Client: The target is a polymerase beta nucleotidyltransferase domain-containing protein from Bacteroidota: MTKNNFEKEKLIRYWIDRTIENYLRLIRKKYDGIEKAYLFGSYAKGKSNQDSDIDLALIFKDLDDLERFDIQVQLMLMAAQIDSRIEPHPISINDFNSGNPFVAEIQKTGIEIKYG

The starting antibody Fv, numbered sequentially along each chain, is: VH: QVQLVESGGGVVQPGRSLRLSCAASGFTFSSYHMHWVRQAPGKGLEWVAVIDKEGSSSYSVDSVKGRFTISRDNSKNTLFLQMNSLRAEDTAVYYCAKLGGFYYERGGMDVWGQGTTVTVSS VL: QSVLTQPPSVSAAPGQKVTISCSGSSSDIELTAVSWYQQLPGTAPKLLIYDDDKRPSGIPDRFSGSKSGTSTTLGITGLQTGDEADYYCGTDPSSRPGHVFGGGTKLTVL

The predicted pose of the binder on its target:
């Protein structure tokens, strides 16, 4: 398999879905308070390339401001174990329901990761 | 009453083509990635191909790349495997399988058909 | 190519316990969800264990799964003659697209 074929296969949506599943499985072993997750950004819009981040909104039931930095760091470290393109965005449920432009974009264009 | 039923197998000469079908019922077909898995006589399971739930992307094992094409028609709840340029080593029982579960709990291949037999013989 | 290693055969007497191992790399085992499949003679495979240690509805609790690092194990207690079958581990690797099965383990109940 040539390098270009391998890189192309990593962009295929099936691979992205599996990568997201593996990451979410890993982080839920550590954090049981994640209520919802959304794929958003270029992969959700179908405009991704090999340099695109895999943007994941992680909606926490309780997200303490004092712990936010440490949680962000751990989420990034766990992303590096799976695929360094993963960009986790921890968001409290209150912020997610706030209607600010960032979360509104997620609600409009994001794909909720559901049982299915 | 969740069910997968394969069809389209048969005896063919090397170099010929066959198209396998897998009819799905009892579940929301368009919600699941689908697989083909084969098993040569007396041998173990070999994964062949996967197609995503929307039919937008697919992968296949290197030994069939360029010869086999997986596809699906979600309006008819049907999975397909187009097999071109068949070789003796493609002789196997071919199963379709549904990948189950949720993103947080990977479900494995939770529903399998009973298989359809492809024999490639001169 | 299968990178999941299973013993080719195991055996035990009725009523006993047996374990079947499956090992591989971090990207094939440790960072993935392992499934186990039973294939009775002349039948399609059947899911026994998913997500390392969970049982689908209808699978008795004498079947169990466990994982430690890059090694995973199917355990079967209270062996019955009807458990005589081939057993496969399987994963979706974290490092590449596709699915892989182990080579299979034939269980004989003596």
């Amino acid at each position: 398999m040539t390098k270009n074929n391998f890189e192309k296969e990593k962009l295929i949506r099936y691979w992205i879905d599996r990568t997201i599943e593996n990451y979410l499985r890993l982080i839920r072993k550590k954090y049981d308070g994640i209520e919802k997750a959304y794929l958003f950004g270029s992969y959700a819009k179908g405009k991704s390339n090999q340099d695109s981040d895999i943007d994941l909104a992680l909606i926490f039931k309780d997200l303490d401001d004092l712990e936010r930095f440490d949680i962000q760091v751990q989420l990034m470290l766990m992303a590096a174990q799976i695929d360094s393109r993963i960009e986790p965005h921890p968001i409290s449920i209150n912020d997610f329901n706030s209607g600010n432009p960032f979360v509104a974009e997620i609600q409009k264009t994001g794909i909720e990761i559901k049982y299915g | 009453q969740v069910q997968l039923v394969e069809s389209g197998g048969g005896v063919v000469q090397p170099g010929r083509s066959l198209r396998l079908s897998c009819a799905a019922s009892g579940f929301t077909f368009s919600s699941y990635h689908m697989h083909w898995v084969r098993q040569a006589p007396g041998k173990g399971l070999e994964w062949v191909a996967v197609i995503d739930k929307e039919g937008s992307s697919s992968y296949s094992v290197d030994s069939v790349k360029g010869r086999f094409t997986i596809s699906r028609d979600n309006s008819k709840n049907t999975l397909f495997l187009q097999m071109n340029s068949l070789r003796a080593e493609d002789t196997a029982v071919y199963y379709c399988a549904k990948l189950g579960g949720f993103y947080y709990e990977r479900g494995g291949m939770d529903v399998w058909g009973q298989g359809t037999t492809v024999t490639v013989s001169s | 190519q299968s990178v999941l290693t299973q013993p080719p055969s195991v055996s035990a007497a009725p009523g006993q316990k047996v374990t079947i191992s499956c090992s591989g790399s971090s990207s094939d085992i440790e960072l993935t969800a392992v499934s186990w499949y039973q294939q009775l003679p002349g039948t399609a495979p059947k899911l026994l264990i998913y997500d390392d240690d969970k049982r689908p509805s209808g699978i008795p609790d004498r079947f169990s799964g466990s994982k430690s690092g890059t090694s995973t194990t199917l355990g079967i207690t209270g062996l019955q003659t009807g458990d005589e079958a081939d057993y496969y581990c399987g994963t979706d690797p974290s490092s590449r697209p596709g699915h892989v099965f182990g080579g299979g383990t034939k269980l004989t109940v003596l």

Consultant: None of these binders has been made or tested; all structures and outcomes are predictions.

Client: How do you rate VH S57M as a change to binding?

Consultant: Harmful, by prediction. VH Ser57, in CDR-H2, rests against target Ile12 and hydrogen-bonds to the backbone of target Arg13. Methionine is longer and has no hydroxyl, so it probably fits this close approach poorly, though the mutant has no reliable pose to confirm that.

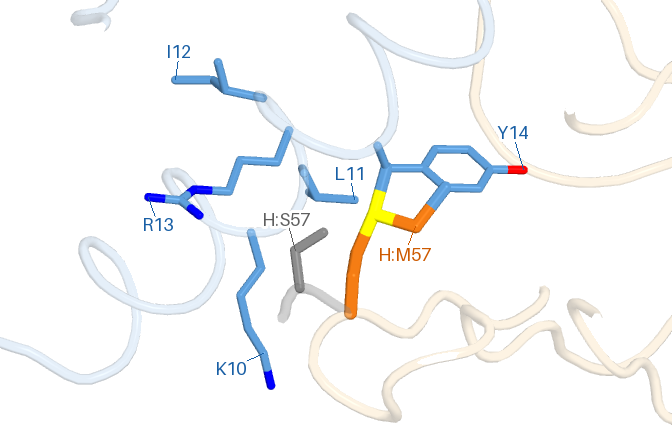
VH S57M, with the old side chain gray, the new one orange, and target residues including Ile12 and Arg13 blue. These views use one predicted model apiece and draw its polar contacts as dashes; the description keeps to bonds found in a majority of the models.

Client: Does VH H33F/S57D strengthen or weaken the complex?

Consultant: It is predicted to weaken it. In the baseline, VH His33 of CDR-H1 lies against target Tyr14. The mutant removes that ring's polar atoms and puts a charge where VH Ser57 meets the target backbone. Its pose is uncertain, and either mutation could be responsible.

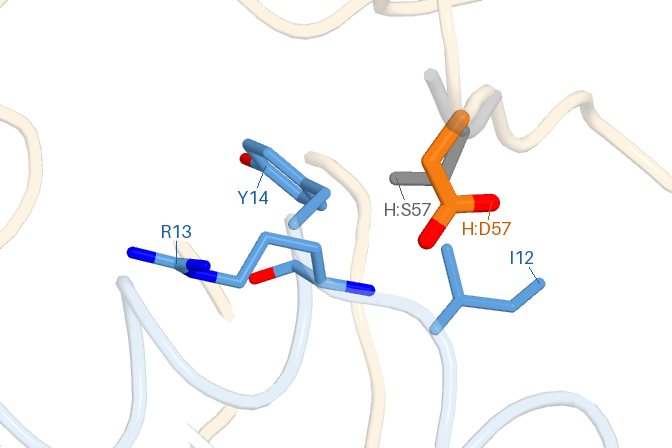
VH S57D laid onto the earlier design's pose, with target Ile12, Arg13 and Tyr14.

Client: How would you characterise the impact of VH H33W/VL T32E on the bound state?

Consultant: The modelled bound state is destabilised. Tryptophan adds bulk where VH His33 meets target Tyr14, while glutamate replaces VL Thr32, a CDR-L1 residue with a backbone hydrogen bond to target Arg25. Neither new side chain can be placed confidently, so the cause stays open.

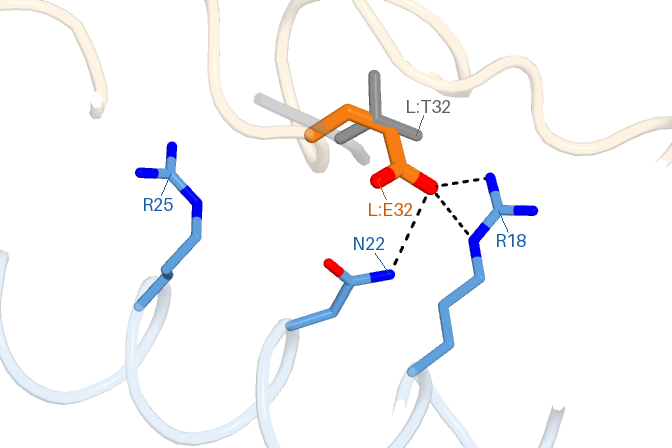
VL T32E with target Arg18, Asn22 and Arg25.

Client: How would VH S31W/S57F change engagement with the target?

Consultant: It is expected to weaken engagement. VH Ser31, in CDR-H1, has no lasting target contact, whereas VH Ser57 has both packing and a hydrogen bond to lose. That makes the phenylalanine my suspect, but the mutations come together and yield no dependable pose.

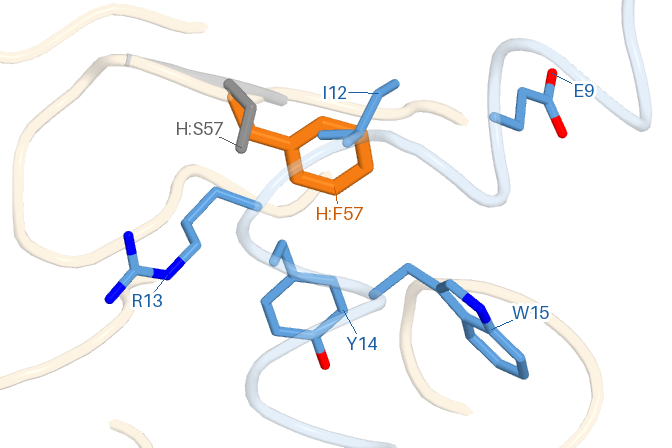
VH S57F laid onto the earlier design's pose, with target Ile12, Arg13 and Trp15.

Client: Does VL L31S weaken or strengthen binding?

Consultant: It weakens predicted binding, so the starting design remains the baseline. VL Leu31, in CDR-L1, makes a hydrophobic contact with target Ile82. Serine is probably too small and polar to replace it, although the mutant's contacts are unresolved.

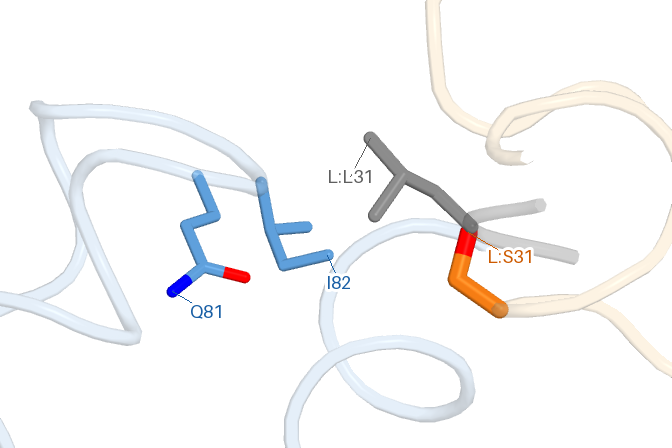
VL L31S with target Gln81 and Ile82.

Client: Does the VH Y104L/R106G mutant bind more tightly or more loosely than the baseline?

Consultant: Far more tightly, by prediction, and it becomes the baseline. Both positions are in CDR-H3. VH Tyr104 lies against target Leu24 and Arg28; leucine keeps those contacts and adds target Arg25 and Tyr115. VH Arg106 forms a salt bridge with target Glu21 but sits near the similarly charged target Arg18, whereas glycine only grazes Glu21.

Elsewhere, VH His33 gains a hydrogen bond to target Asp17, and target Arg25 loses both a salt bridge with VL Asp52 and an unfavorable approach to VL Lys67. Better packing and less repulsion plausibly outweigh the lost bridges, but neither mutation can be credited alone.

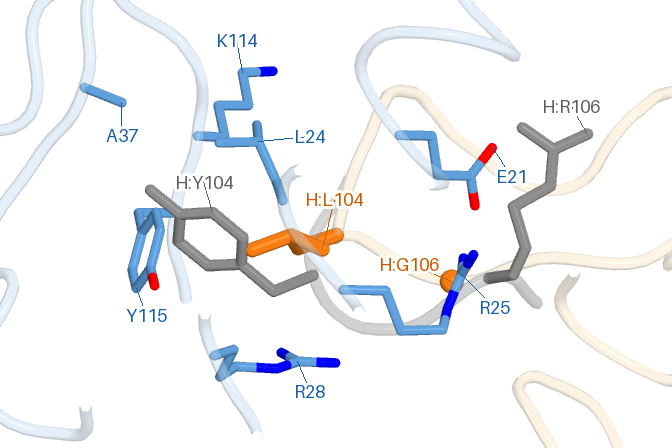
VH Y104L/R106G with target Glu21, Leu24, Arg25, Arg28 and Tyr115.

Client: How do you rate VH Y103R/L104N?

Consultant: Harmful to predicted binding. VH Tyr103 hydrogen-bonds to target Asp17 and packs against it and target Ile20, Glu21 and Ile113. Arginine forms a salt bridge with Asp17 but leaves both isoleucines. VH Asn104 gives up the leucine's packing for contact with target Lys114 and a backbone hydrogen bond to Glu21. The new polar contacts apparently cannot repay the lost hydrophobic ones.

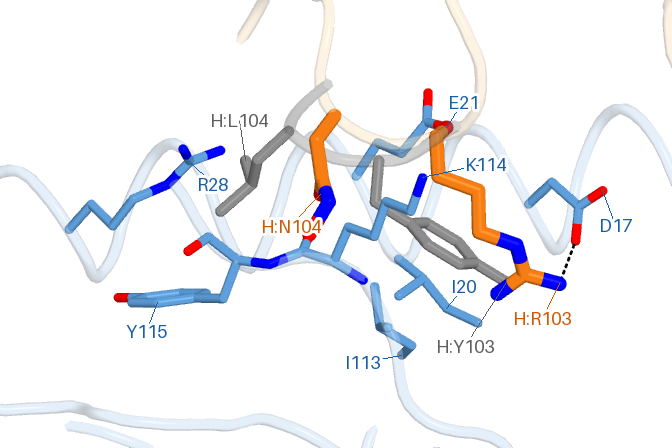
VH Y103R/L104N with target Asp17, Ile20, Glu21, Ile113 and Lys114.

Client: Does VL T32D/S94L strengthen or weaken the complex?

Consultant: It strengthens the modelled complex, and both mutations join the baseline. VL Ser94, in CDR-L3, only brushes target Trp15, Asn22 and Ile82; leucine settles against Ile82, while VL Leu31 loses that contact. VL Thr32 skims target Asn22 and Arg25, and aspartate skims only Asn22. VH Leu104 also gains a backbone hydrogen bond to target Glu21. Hydrophobic packing at VL position 94 is a reasonable explanation, but it is not isolated here.

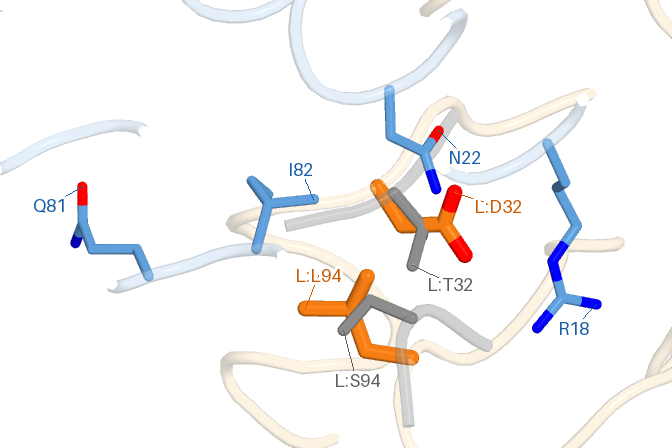
VL T32D/S94L with target Arg18, Asn22, Gln81 and Ile82.

Client: What does VH H33W alone do to the bound state?

Consultant: It is predicted to destabilise it. Like histidine, tryptophan packs against target Tyr14 and Asp17, but it loses the hydrogen bond to Asp17. VH His35 also parts from Tyr14, and VH Asp52 from target Arg13. Despite some gains elsewhere, this suggests that the site prefers a compact, polar ring.

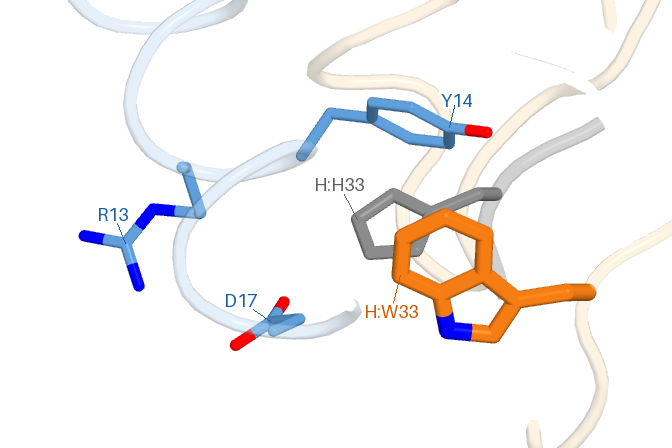
VH H33W with target Arg13, Tyr14 and Asp17.

Client: How would VH F102Y/VL D32G change engagement?

Consultant: It greatly weakens predicted engagement. VH Phe102, in CDR-H3, sits against target Tyr14 and Asp17 and has a backbone hydrogen bond to target Glu21; tyrosine only packs against Glu21. VL Gly32 drops the aspartate's faint contact with target Asn22, and VH Leu104 leaves target Leu24. The added hydroxyl may displace the ring, though glycine could also loosen CDR-L1.

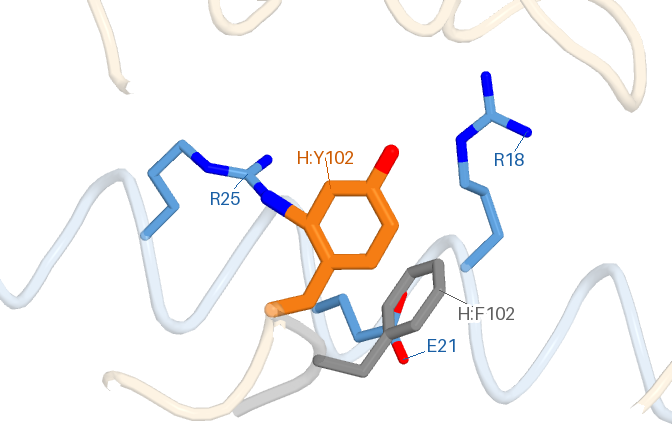
VH F102Y with target Arg18, Glu21 and Arg25, the old binder laid onto the new pose.

Client: Does VH F102W/VL D92Y weaken or strengthen binding?

Consultant: It weakens computed binding severely, and the pose shifts. VH Trp102 lies against target Tyr115 instead of Tyr14 and Asp17. In CDR-L3, VL Tyr92 keeps the aspartate's packing against target Arg18 and hydrogen-bonds to Tyr14, but VH His35 loses Tyr14 and VH Ser57 loses target Ile12. One or both larger rings may be too bulky for the original arrangement.

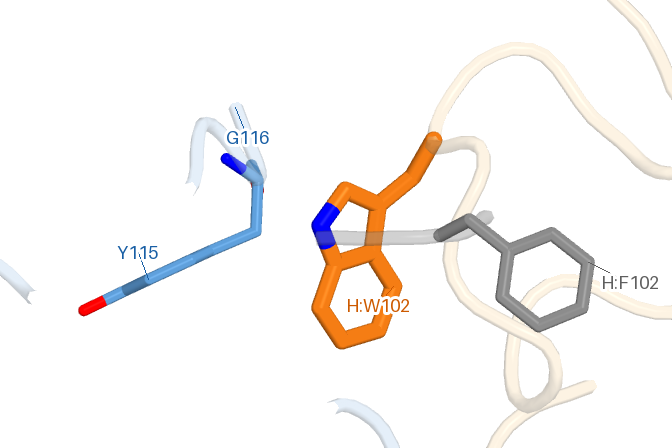
VH F102W with target Tyr115 and Gly116, the old binder laid onto the new pose.

Client: Is the VL A33W/R96Y mutant a tighter or looser binder than the baseline?

Consultant: Looser, the predictions say. VL Ala33, in CDR-L1, touches target Arg25, and tryptophan extends that to target Asn22 and Lys29. In CDR-L3, VL Tyr96 keeps the arginine's backbone hydrogen bond to target Arg18. VH Tyr59 does lose target Ile12, but the contacts do not clearly explain the decline.

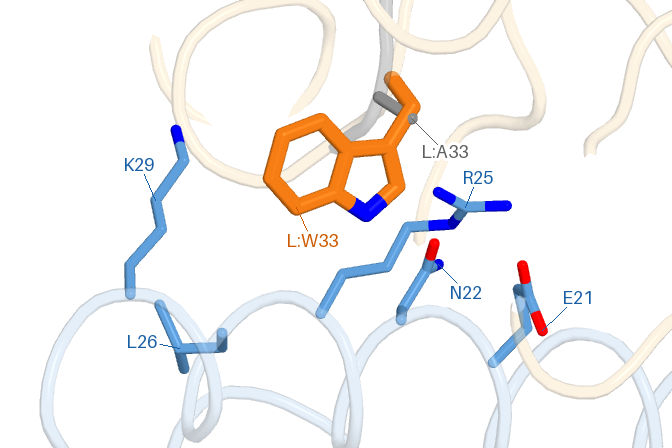
VL A33W with target Asn22, Arg25 and Lys29.

Client: How do you rate VL L94F?

Consultant: Beneficial, by prediction, so it enters the baseline. VL Leu94 packs against target Ile82, whereas phenylalanine only grazes target Trp15, Arg18 and Ile82. The gain may be indirect: VL Leu31 returns to Ile82 and adds a backbone hydrogen bond to target Asn22, while VH Tyr59 trades packing against target Ile12 for a hydrogen bond to target Glu9.

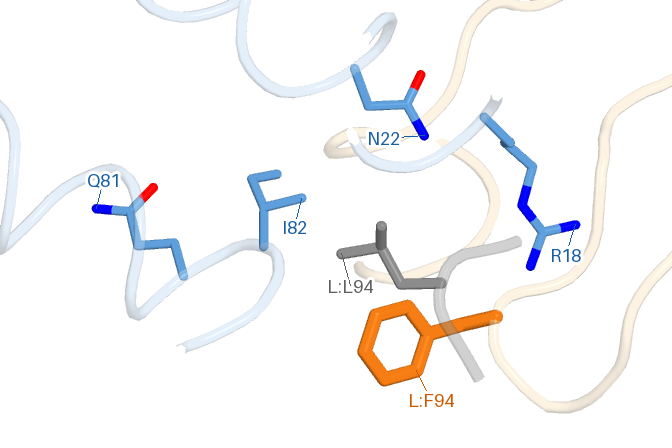
VL L94F with target Arg18, Asn22, Gln81 and Ile82.

Client: Does VL P97K strengthen or weaken the complex?

Consultant: It weakens the modelled complex sharply. VL Pro97, in CDR-L3, nestles against target Glu9, Ile12 and Trp15; lysine retains only Trp15 and makes no salt bridge with Glu9. The hydrogen bonds just gained by VH Tyr59 and VL Leu31 disappear too. Proline probably supplies both a compact packing surface and a rigid loop shape.

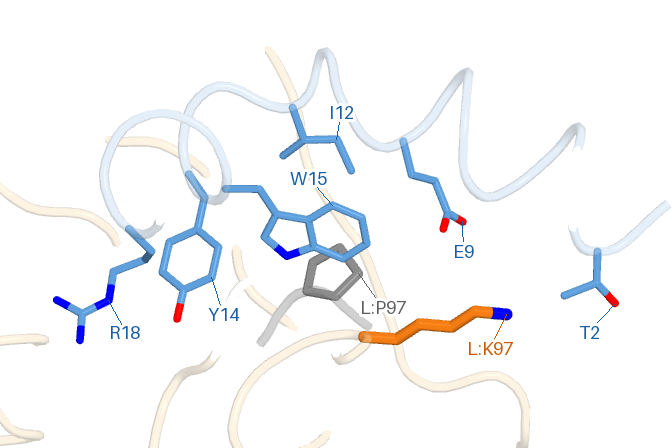
VL P97K with target Glu9, Ile12 and Trp15.

Client: How would you characterise the effect of VH S57G/VL L31V on the bound state?

Consultant: The predicted bound state is destabilised. VH Gly57 loses the serine's contacts with target Ile12 and Arg13, and merely brushes target Lys10 and Leu11. VL Val31 loses the leucine's contact with target Ile82, and its backbone hydrogen bond moves from target Asn22 to Arg25. Both replacements may be too short, though their effects cannot be separated.

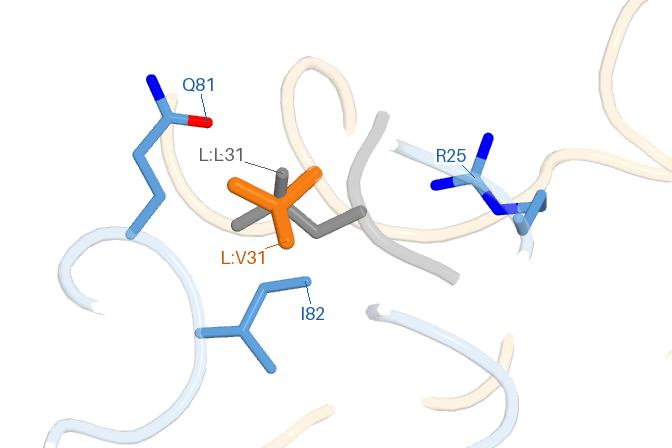
VL L31V with target Arg25, Gln81 and Ile82.

Client: Which design ranks best overall?

Consultant: The one carrying VH Y104L/R106G and VL T32D/S94F relative to the start. Its predicted binding is far better than the starting design's, with moderate confidence in the modelled interface: VH: QVQLVESGGGVVQPGRSLRLSCAASGFTFSSYHMHWVRQAPGKGLEWVAVIDKEGSSSYSVDSVKGRFTISRDNSKNTLFLQMNSLRAEDTAVYYCAKLGGFYLEGGGMDVWGQGTTVTVSS VL: QSVLTQPPSVSAAPGQKVTISCSGSSSDIELDAVSWYQQLPGTAPKLLIYDDDKRPSGIPDRFSGSKSGTSTTLGITGLQTGDEADYYCGTDPFSRPGHVFGGGTKLTVL

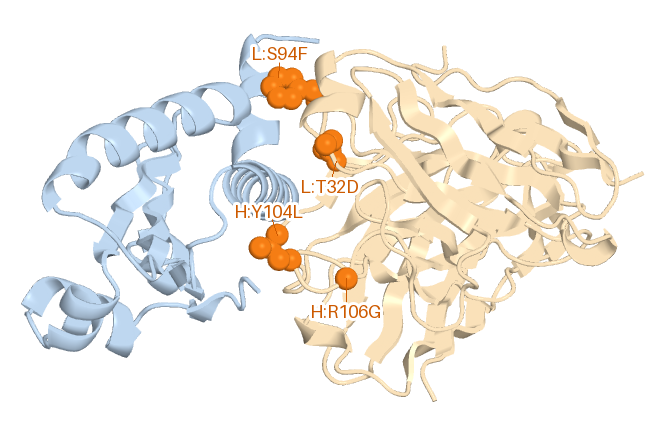
The whole final complex, with the target pale blue, the binder pale orange, and side chains that differ from the start as orange spheres.

Client: What does this target want from a binder?

Consultant: The predictions favor a hydrophobic CDR-H3 along the target helix running through Tyr14 to Arg28. That means VH Phe102 against target Tyr14 and Asp17, VH Tyr103 bonding to Asp17 while covering target Ile20 and Ile113, and VH Leu104 against target Leu24 and Tyr115, accompanied by glycine at VH position 106.

Around that core, they favor compact hydrogen-bonding side chains: VH His33 for target Asp17, VH Ser57 for the backbone of target Arg13, and VL Asp32 for target Asn22. Target Arg18 is held by a salt bridge with VL Asp92 and by the CDR-L3 backbone. VL also does best with leucine at 31 against target Ile82, phenylalanine at 94, and proline at 97 against target Trp15.

The single mutations argue against methionine at VH 57, tryptophan at VH 33, serine at VL 31 and especially lysine at VL 97. With less certainty about which partner is responsible, the pairs argue against enlarging VH Phe102 or putting charged or small polar residues at VH 103 and 104. Here the predictions reward side chains that fit, and an added salt bridge or a bigger ring is no assurance of improvement.